Engineer: The target is an HTH myb-type domain-containing protein from Rhizophagus: MKKIERRNNINKTINSDDKKIIINYMKEWNKRGKNPKNPFVQLSKQLKNRYEPKAICNYWWNMLDPHLDHEPFTRDEKEYIYKWVENHQKSNGGNIQWKFLQPEIEKEFGKFRSLNGLKNIWNVKKRQLERTIKDEESKN

The starting minibinder is: QSFREWAREQARKYVEGYMAYYERRYGRGEDYDAVYRRLEKALSRAAKKAKDPKELYRLFDEVIDALDQ

Computed backbone of the complex, before any changes:
């Protein structure tokens, strides 16, 4: 059984008109004092349900929010993330709540980083560690 | 420190962490206190129910996912 997906990646499929609609709606939402509480449900309806509310939500907070810093992560930020994850895993039994790191790293470095950006820094490090372990095991 | 005491501490940390995330995105709008109370109550119930850390974090993640609706 194979799901028909991958085309639900809003970042790759969205046209420029729909992107403008999202940006304009969110600007007005901020001006209105952030009402309604869940803007992405209303935004999905305005876009004729071409995209699920959660997909629009993730797109806005990971890509479109003008507060996002899109520059490469610095070495100091990366080391902070590694240390934070190690401490978090010791405390939380292995699950990583990236929502908690986002405000902490902004407080530490003054940069608002996306959740996906944070996850990617760790995923790259994790893959490097896994390759190192596998290489050591294969020498036996 | 007992598992139950540790679980309650984790619940408190989750409330603080999520509400910092929530405030950053949505501010202290009209429903901030309602979200705080709903989260605190749900995580407290999960902390009383869970038998081990794996179940605790699974239940906590379910609570967080429900709030993201």
């Amino acid at each position: 059984m194979k799901k028909i997906e991958r085309r639900n990646n809003i970042n790759k499929t969205i046209n420029s008109d729909d992107k403008k609609i999202i940006i304009n709606y969110m600007k007005e939402w901020n001006k209105r004092g952030k009402n309604p509480k869940n803007p992405f449900v209303q935004l999905s309806k305005q876009l004729k349900n071409r995209y699920e509310p959660k997909a629009i939500c993730n797109y806005w907070w990971n890509m479109l929010d003008p507060h996002l810093d899109h520059e490469p992560f610095t070495r100091d930020e990366k080391e902070y993330i590694y240390k934070w994850v190690e401490n978090h895993q010791k405390s939380n039994g292995g699950n990583i709540q990236w929502k908690f790191l986002q405000p902490e790293i902004e407080k530490e470095f003054g940069k608002f980083r996306s959740l996906n950006g944070l996850k990617n820094i760790w995923n790259v490090k994790k893959r490097q560690l896994e390759r190192t372990i596998k290489d050591e095991e294969s020498k036996n | 420190q007992s598992f139950r005491e540790w679980a309650r501490e984790q619940a408190r940390k989750y409330v603080e962490g999520y509400m910092a995330y929530y405030e950053r995105r949505y501010g202290r709008g009209e429903d901030y206190d309602a979200v705080y109370r709903r989260l605190e109550k749900a995580l407290s119930r999960a902390a009383k129910k869970a038998k081990d850390p794996k179940e605790l974090y699974r239940l906590f993640d379910e609570v967080i996912d429900a709030l993201d609706q």

Where does it sit?

Analyst: Its first helix lies across target Trp29, Trp61, Lys99, Phe100, Pro103 and Glu106, while its third reaches the target's Ser91 to Gln97 stretch. All structures and binding outcomes here are predictions, with no measured affinities behind them. Each mutant is compared with the reference, the best design so far.

Engineer: What about Y18E/R25K, in helix 1? Binder Tyr18 rests on target Lys99, while Arg25 lies against target Trp61 and makes a backbone hydrogen bond to Lys34.

Analyst: The pair is computed to be strongly unfavorable. No reliable binding pose emerges. Glutamate removes a ring and lysine a flat guanidinium group, so either could cost packing.

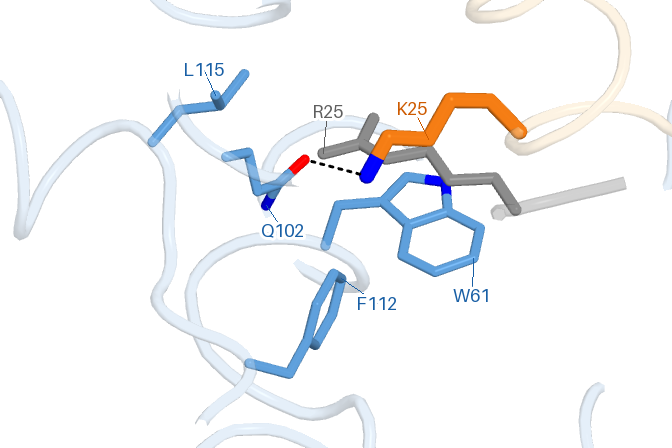
R25K near target Trp61, Gln102, Phe112 and Leu115, with the old side chain gray, the new one orange and target residues blue. Here and below, any dashes link polar atoms that lie close in one sampled model; the text goes by what most predictions agree on, which may be fewer bonds.

Engineer: And G27Y? This loop glycine only grazes target Lys34.

Analyst: It is computed to be very unfavorable, leaving the placement uncertain. The turn after helix 1 may need glycine's backbone freedom, or lack room for a side chain.

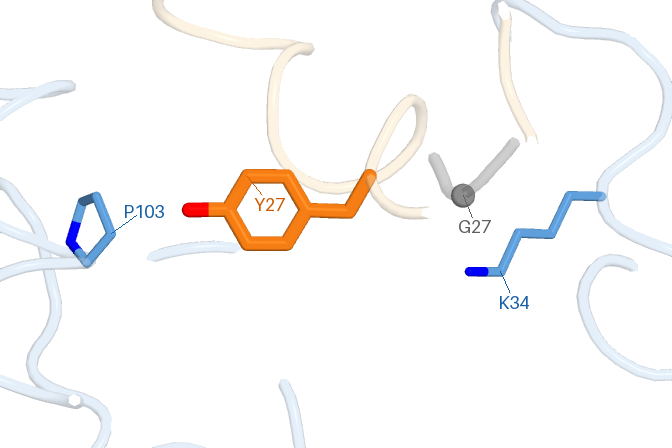
G27Y with target Lys34 and Pro103.

Engineer: Take R24K/Y57W. Binder Arg24 packs against target Glu106 and Phe112, forming a salt bridge with the former. Tyr57, in helix 3, contacts target Asn92 and Asn95 and hydrogen-bonds to the Ser91 and Asn92 backbone.

Analyst: Together they are computed to be highly unfavorable. The complex has no dependable model. Lysine keeps the charge but not arginine's shape, and tryptophan may crowd the target loop; either could be responsible.

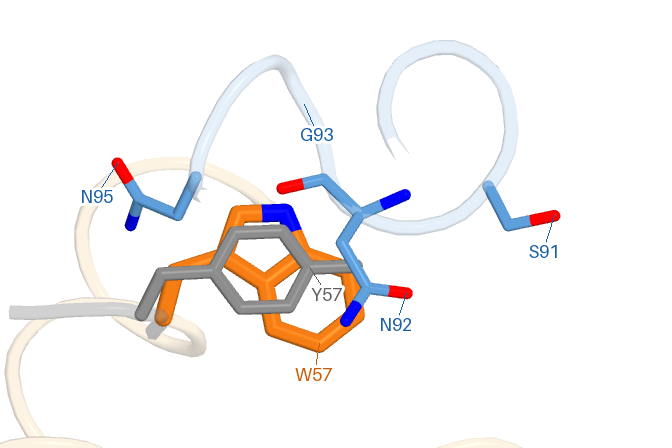
Y57W beside target Ser91, Asn92, Gly93 and Asn95.

Engineer: What does Y21D do? The binder's Tyr21, in helix 1, lies against target Lys99.

Analyst: That substitution is computed to be sharply unfavorable, with no trustworthy pose. An acid near lysine sounds attractive, but the ring probably supplies packing along the lysine's hydrocarbon stem that short aspartate cannot.

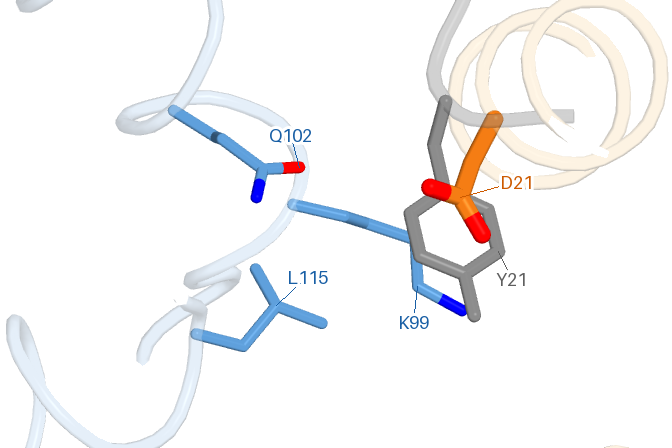
Y21D with target Lys99, Gln102 and Leu115.

Engineer: How about Y57F, removing the hydroxyl from the tyrosine that hydrogen-bonds to the target's Ser91 and Asn92 backbone?

Analyst: This one is computed to be favorable and becomes the reference. Phe57 still packs against target Asn92, though the hydrogen bonds and Asn95 contact are gone. Perhaps those bonds do not repay the cost of stripping water from the hydroxyl.

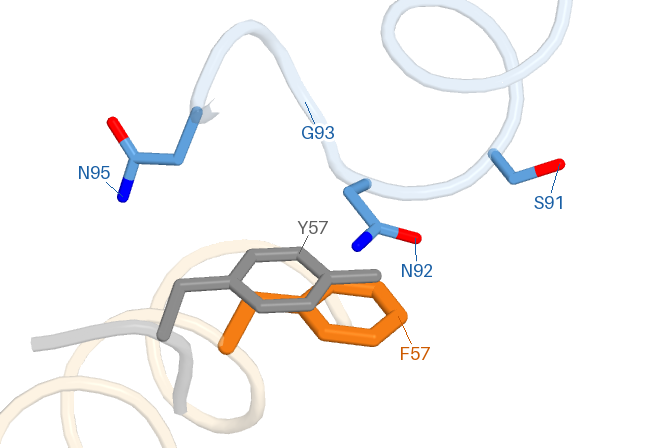
Y57F beside target Ser91, Asn92, Gly93 and Asn95.

Engineer: Consider Y14L/Y26L, both in helix 1. Tyr14 touches target Gln97 and Phe100, and Tyr26 touches target Trp29 and Trp61.

Analyst: The mutant is computed to be heavily unfavorable. Its docking is unresolved. Leucine may reach these aromatic patches poorly, though I cannot say which site matters more.

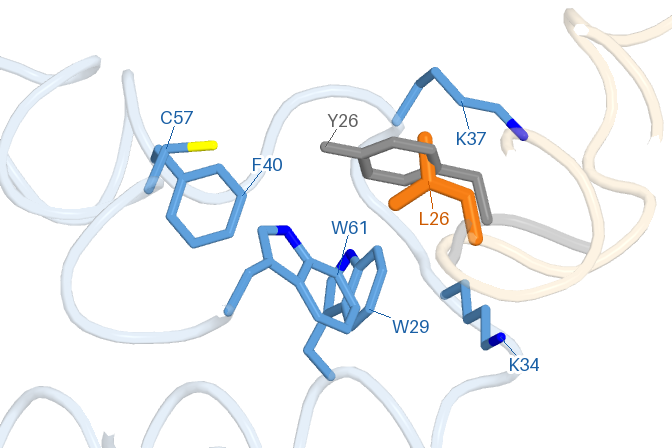
Y26L laid onto the earlier design's pose, near target Trp29, Lys34, Lys37 and Trp61.

Engineer: What happens with F57R, where the ring meets target Asn92?

Analyst: It is computed to be unfavorable. Arg57 keeps that contact, so the contacts alone do not explain it. The spot may prefer an uncharged ring to a flexible cation.

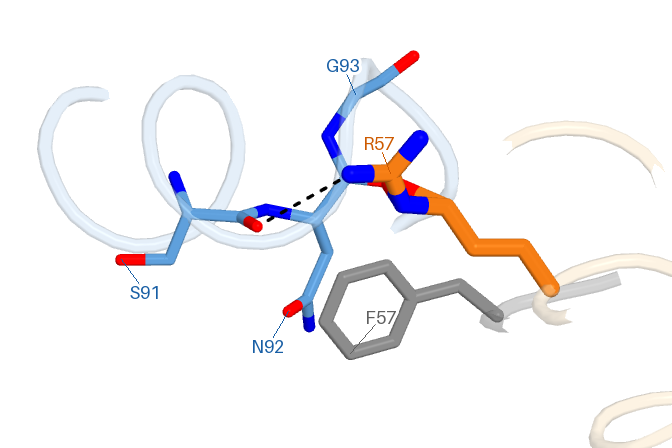
F57R with target Ser91, Asn92 and Gly93.

Engineer: And Y26M/Y36K? Binder Tyr26 sits against target Trp29 and Trp61; Tyr36, in helix 2, has no consistent target contact.

Analyst: The combination is computed to be favorable, and both substitutions join Y57F in the reference. Met26 keeps target Trp29 and trades Trp61 for Lys37, while Lys36 stays off the interface. Flexible methionine may fit better, but Lys36 could contribute through the binder's own fold.

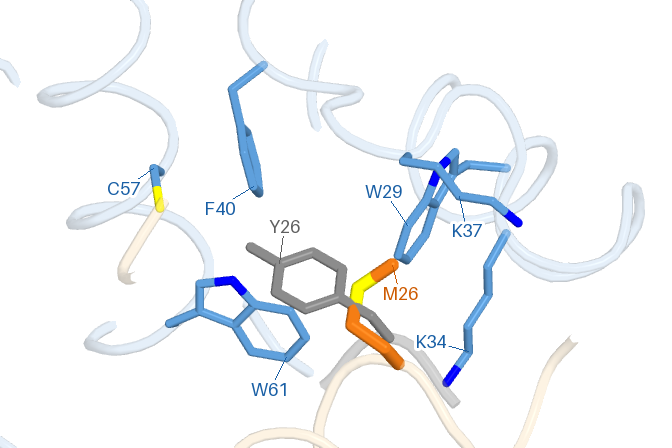
Y26M among target Trp29, Lys34, Lys37 and Trp61.

Engineer: Take R25W/I64W. Binder Arg25 engages target Lys34 and Trp61, and Ile64, in helix 3, leans on target Lys99.

Analyst: These are computed to be severely unfavorable, and no convincing complex forms. Either bulky indole might push the surfaces apart.

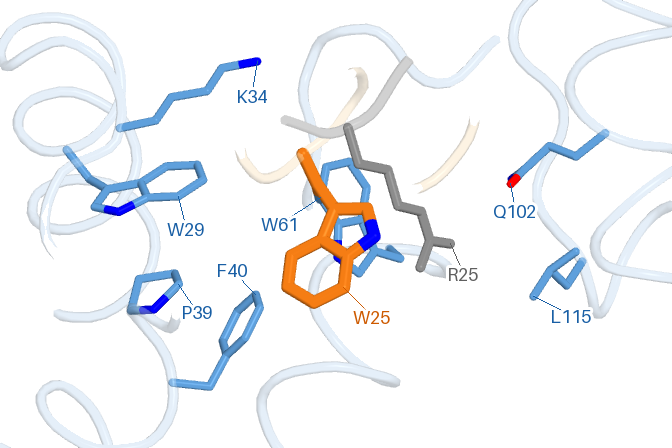
R25W near target Trp29, Lys34, Trp61 and Gln102.

Engineer: What about R25D/M26F? Arg25 again has target Lys34 and Trp61 as partners, and Met26 has Trp29 and Lys37.

Analyst: This pair is computed to be strongly unfavorable, without a settled pose. Since position 26 accommodates tyrosine, I suspect the loss of arginine's long contact with target Trp61, but that is not isolated.

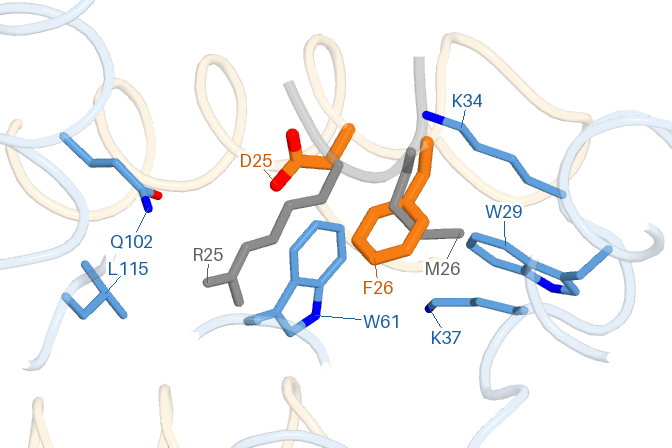
R25D/M26F with target Trp29, Lys34, Lys37 and Trp61.

Engineer: How does W6F/D31S fare? Trp6, in helix 1, brushes target Ser91. Asp31, in helix 2, packs against target Lys37 and forms a salt bridge with it.

Analyst: It is computed to be about neutral, so the reference stands. Phe6 has no lasting target contact, and Ser31 touches target Lys37 without the salt bridge. That charge pair may be worth little in competition with water.

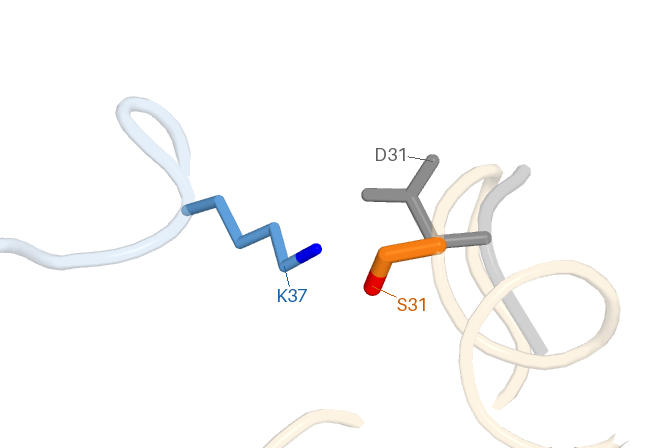
D31S beside target Lys37.

Engineer: And Y21K/D68Q? Both old residues contact target Lys99, with Asp68, in the binder's tail, forming a salt bridge.

Analyst: The change is computed to be very unfavorable. The binder has no credible placement. Removing a ring and an acid while adding a cation plausibly makes a poor setting for target Lys99.

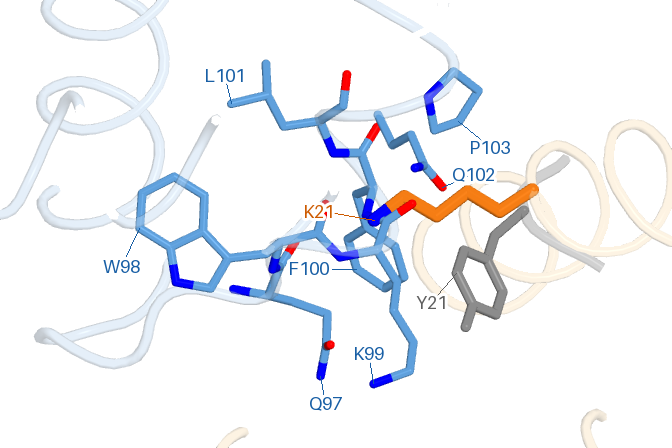
Y21K laid onto the earlier design's pose, near target Gln97, Lys99, Gln102 and Pro103.

Engineer: Consider A20H/I64N. Binder Ala20, in helix 1, packs against target Pro103, and Ile64 against target Lys99.

Analyst: They are computed to be highly unfavorable. His20 still meets Pro103 and Asn64 hydrogen-bonds to Lys99. However, binder Tyr14 loses a hydrogen bond it has to target Asn92 in the reference, and Asp68 stops packing against Lys99. Histidine's bulk may shift the binder, though Asn64 could share the blame.

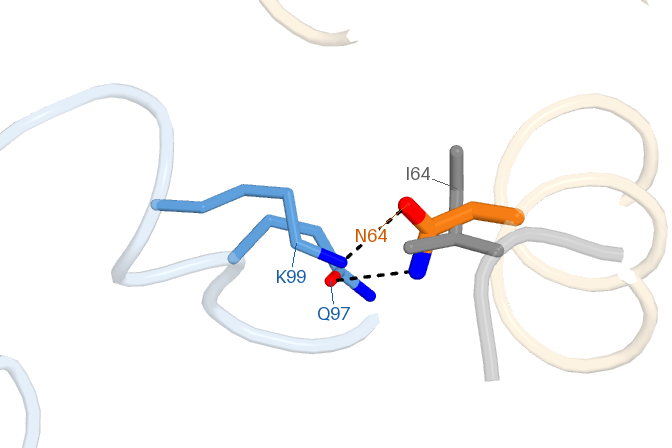
I64N with target Gln97 and Lys99.

Engineer: What of A20K/D68N? Ala20 touches target Pro103, and Asp68 pairs with target Lys99.

Analyst: That mutant is computed to be unfavorable. Lys20 keeps Pro103 and gains a salt bridge to target Glu104, while Asn68 hardly reaches Lys99. The new charge pair apparently cannot offset the lost one, the added bulk, or both.

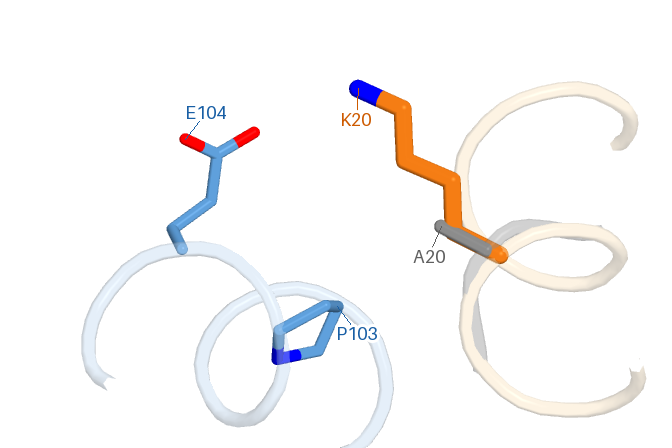
A20K with target Pro103 and Glu104.

Engineer: How about G27Q, at the loop glycine that skims target Lys34?

Analyst: Glutamine is computed to be unfavorable there. It also just skims Lys34, but binder Arg25 loses its backbone hydrogen bond to that residue, and Met26 and Asp31 leave target Lys37. As with tyrosine, a side chain probably disturbs the turn.

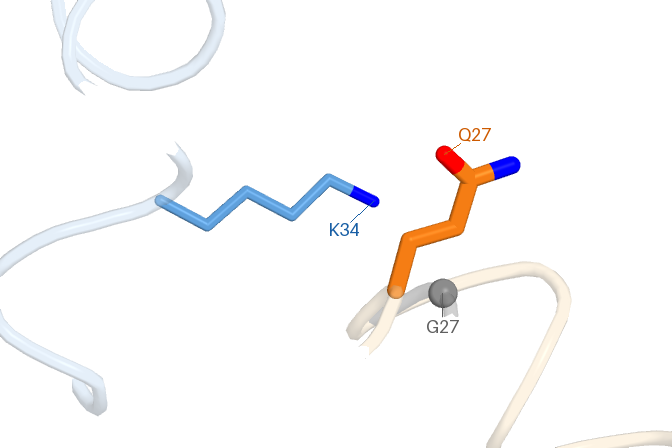
G27Q beside target Lys34.

Engineer: Take Y21D/M26K. Tyr21 lies on target Lys99, and Met26 on target Trp29 and Lys37.

Analyst: The pair is computed to be sharply unfavorable, with no reliable pose. Y21D does that alone, so this reveals little about Lys26, although target Lys37 might repel it.

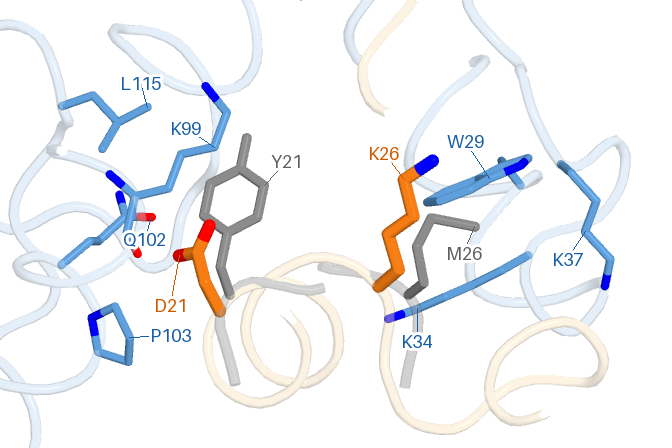
Y21D/M26K laid onto the earlier design's pose, with target Trp29, Lys37 and Lys99.

Engineer: What does A20Y do alone, at the alanine against target Pro103?

Analyst: It is computed to be heavily unfavorable. Tyr20 keeps Pro103 and adds a hydrogen bond to target Glu106, yet binder Tyr14 loses its bond to target Asn92, and Asp68 its packing against Lys99. The same losses accompany A20H/I64N, suggesting that a ring here displaces the binder.

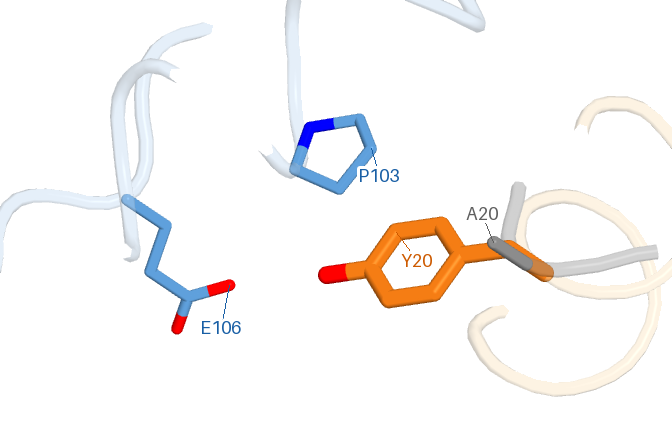
A20Y with target Pro103 and Glu106.

Engineer: And A11K/D31A? Ala11, in helix 1, has no regular target contact, while Asp31 packs and pairs with target Lys37.

Analyst: This mutant is computed to be favorable and becomes the reference. Lys11 makes no steady contact, and Ala31 still touches Lys37. Elsewhere, binder Phe57 gains target Gly93, Asp61 moves its hydrogen bond with target Asn95 to that residue's backbone, and Ile64 leaves target Lys99. The contacts offer no clear explanation; alanine may stabilize helix 2, but neither substitution is isolated.

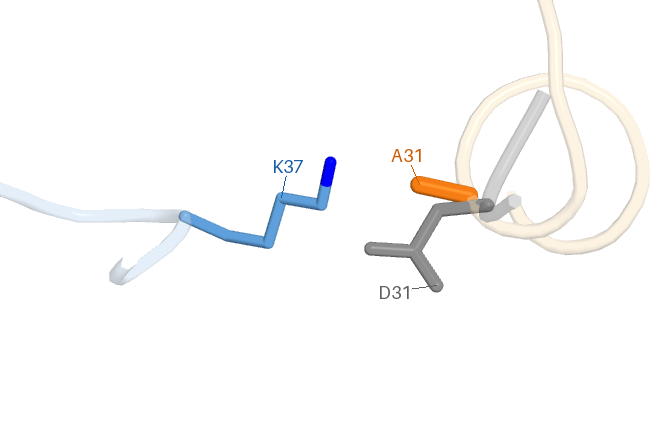
D31A beside target Lys37.

Engineer: Which design is best overall?

Analyst: The one carrying A11K/Y26M/D31A/Y36K/Y57F. It is computed to be far more favorable than the start, with a confidently predicted interface: QSFREWAREQKRKYVEGYMAYYERRMGRGEAYDAVKRRLEKALSRAAKKAKDPKELFRLFDEVIDALDQ

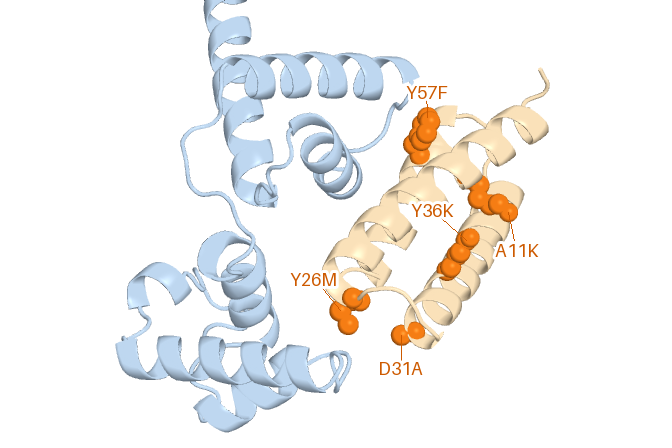
The final complex, with the target pale blue, the binder pale orange and the side chains that differ from the start as orange spheres.

Engineer: So what does this target want from a binder?

Analyst: The predictions favor surrounding target Lys99 with binder Tyr18, Tyr21 and an acid at 68, the evidence being clearest for Tyr21. They favor small Ala20 against target Pro103, glycine at 27, and phenylalanine at 57 against the target's Asn92 loop.

The best model also places binder Tyr14 on target Phe100, Arg24 on Glu106, Arg25 on Trp61 and Met26 on Trp29, though these positions change only in pairs. Binder Asp61, never varied, hydrogen-bonds to target Asn95 and Gln97. Position 31 appears to need no charge.

The things to avoid are bulk at 20, a side chain at 27, and charged replacements for the rings at 21 and 57. In these models, an extra hydrogen bond or salt bridge does not make up for a disturbed fit.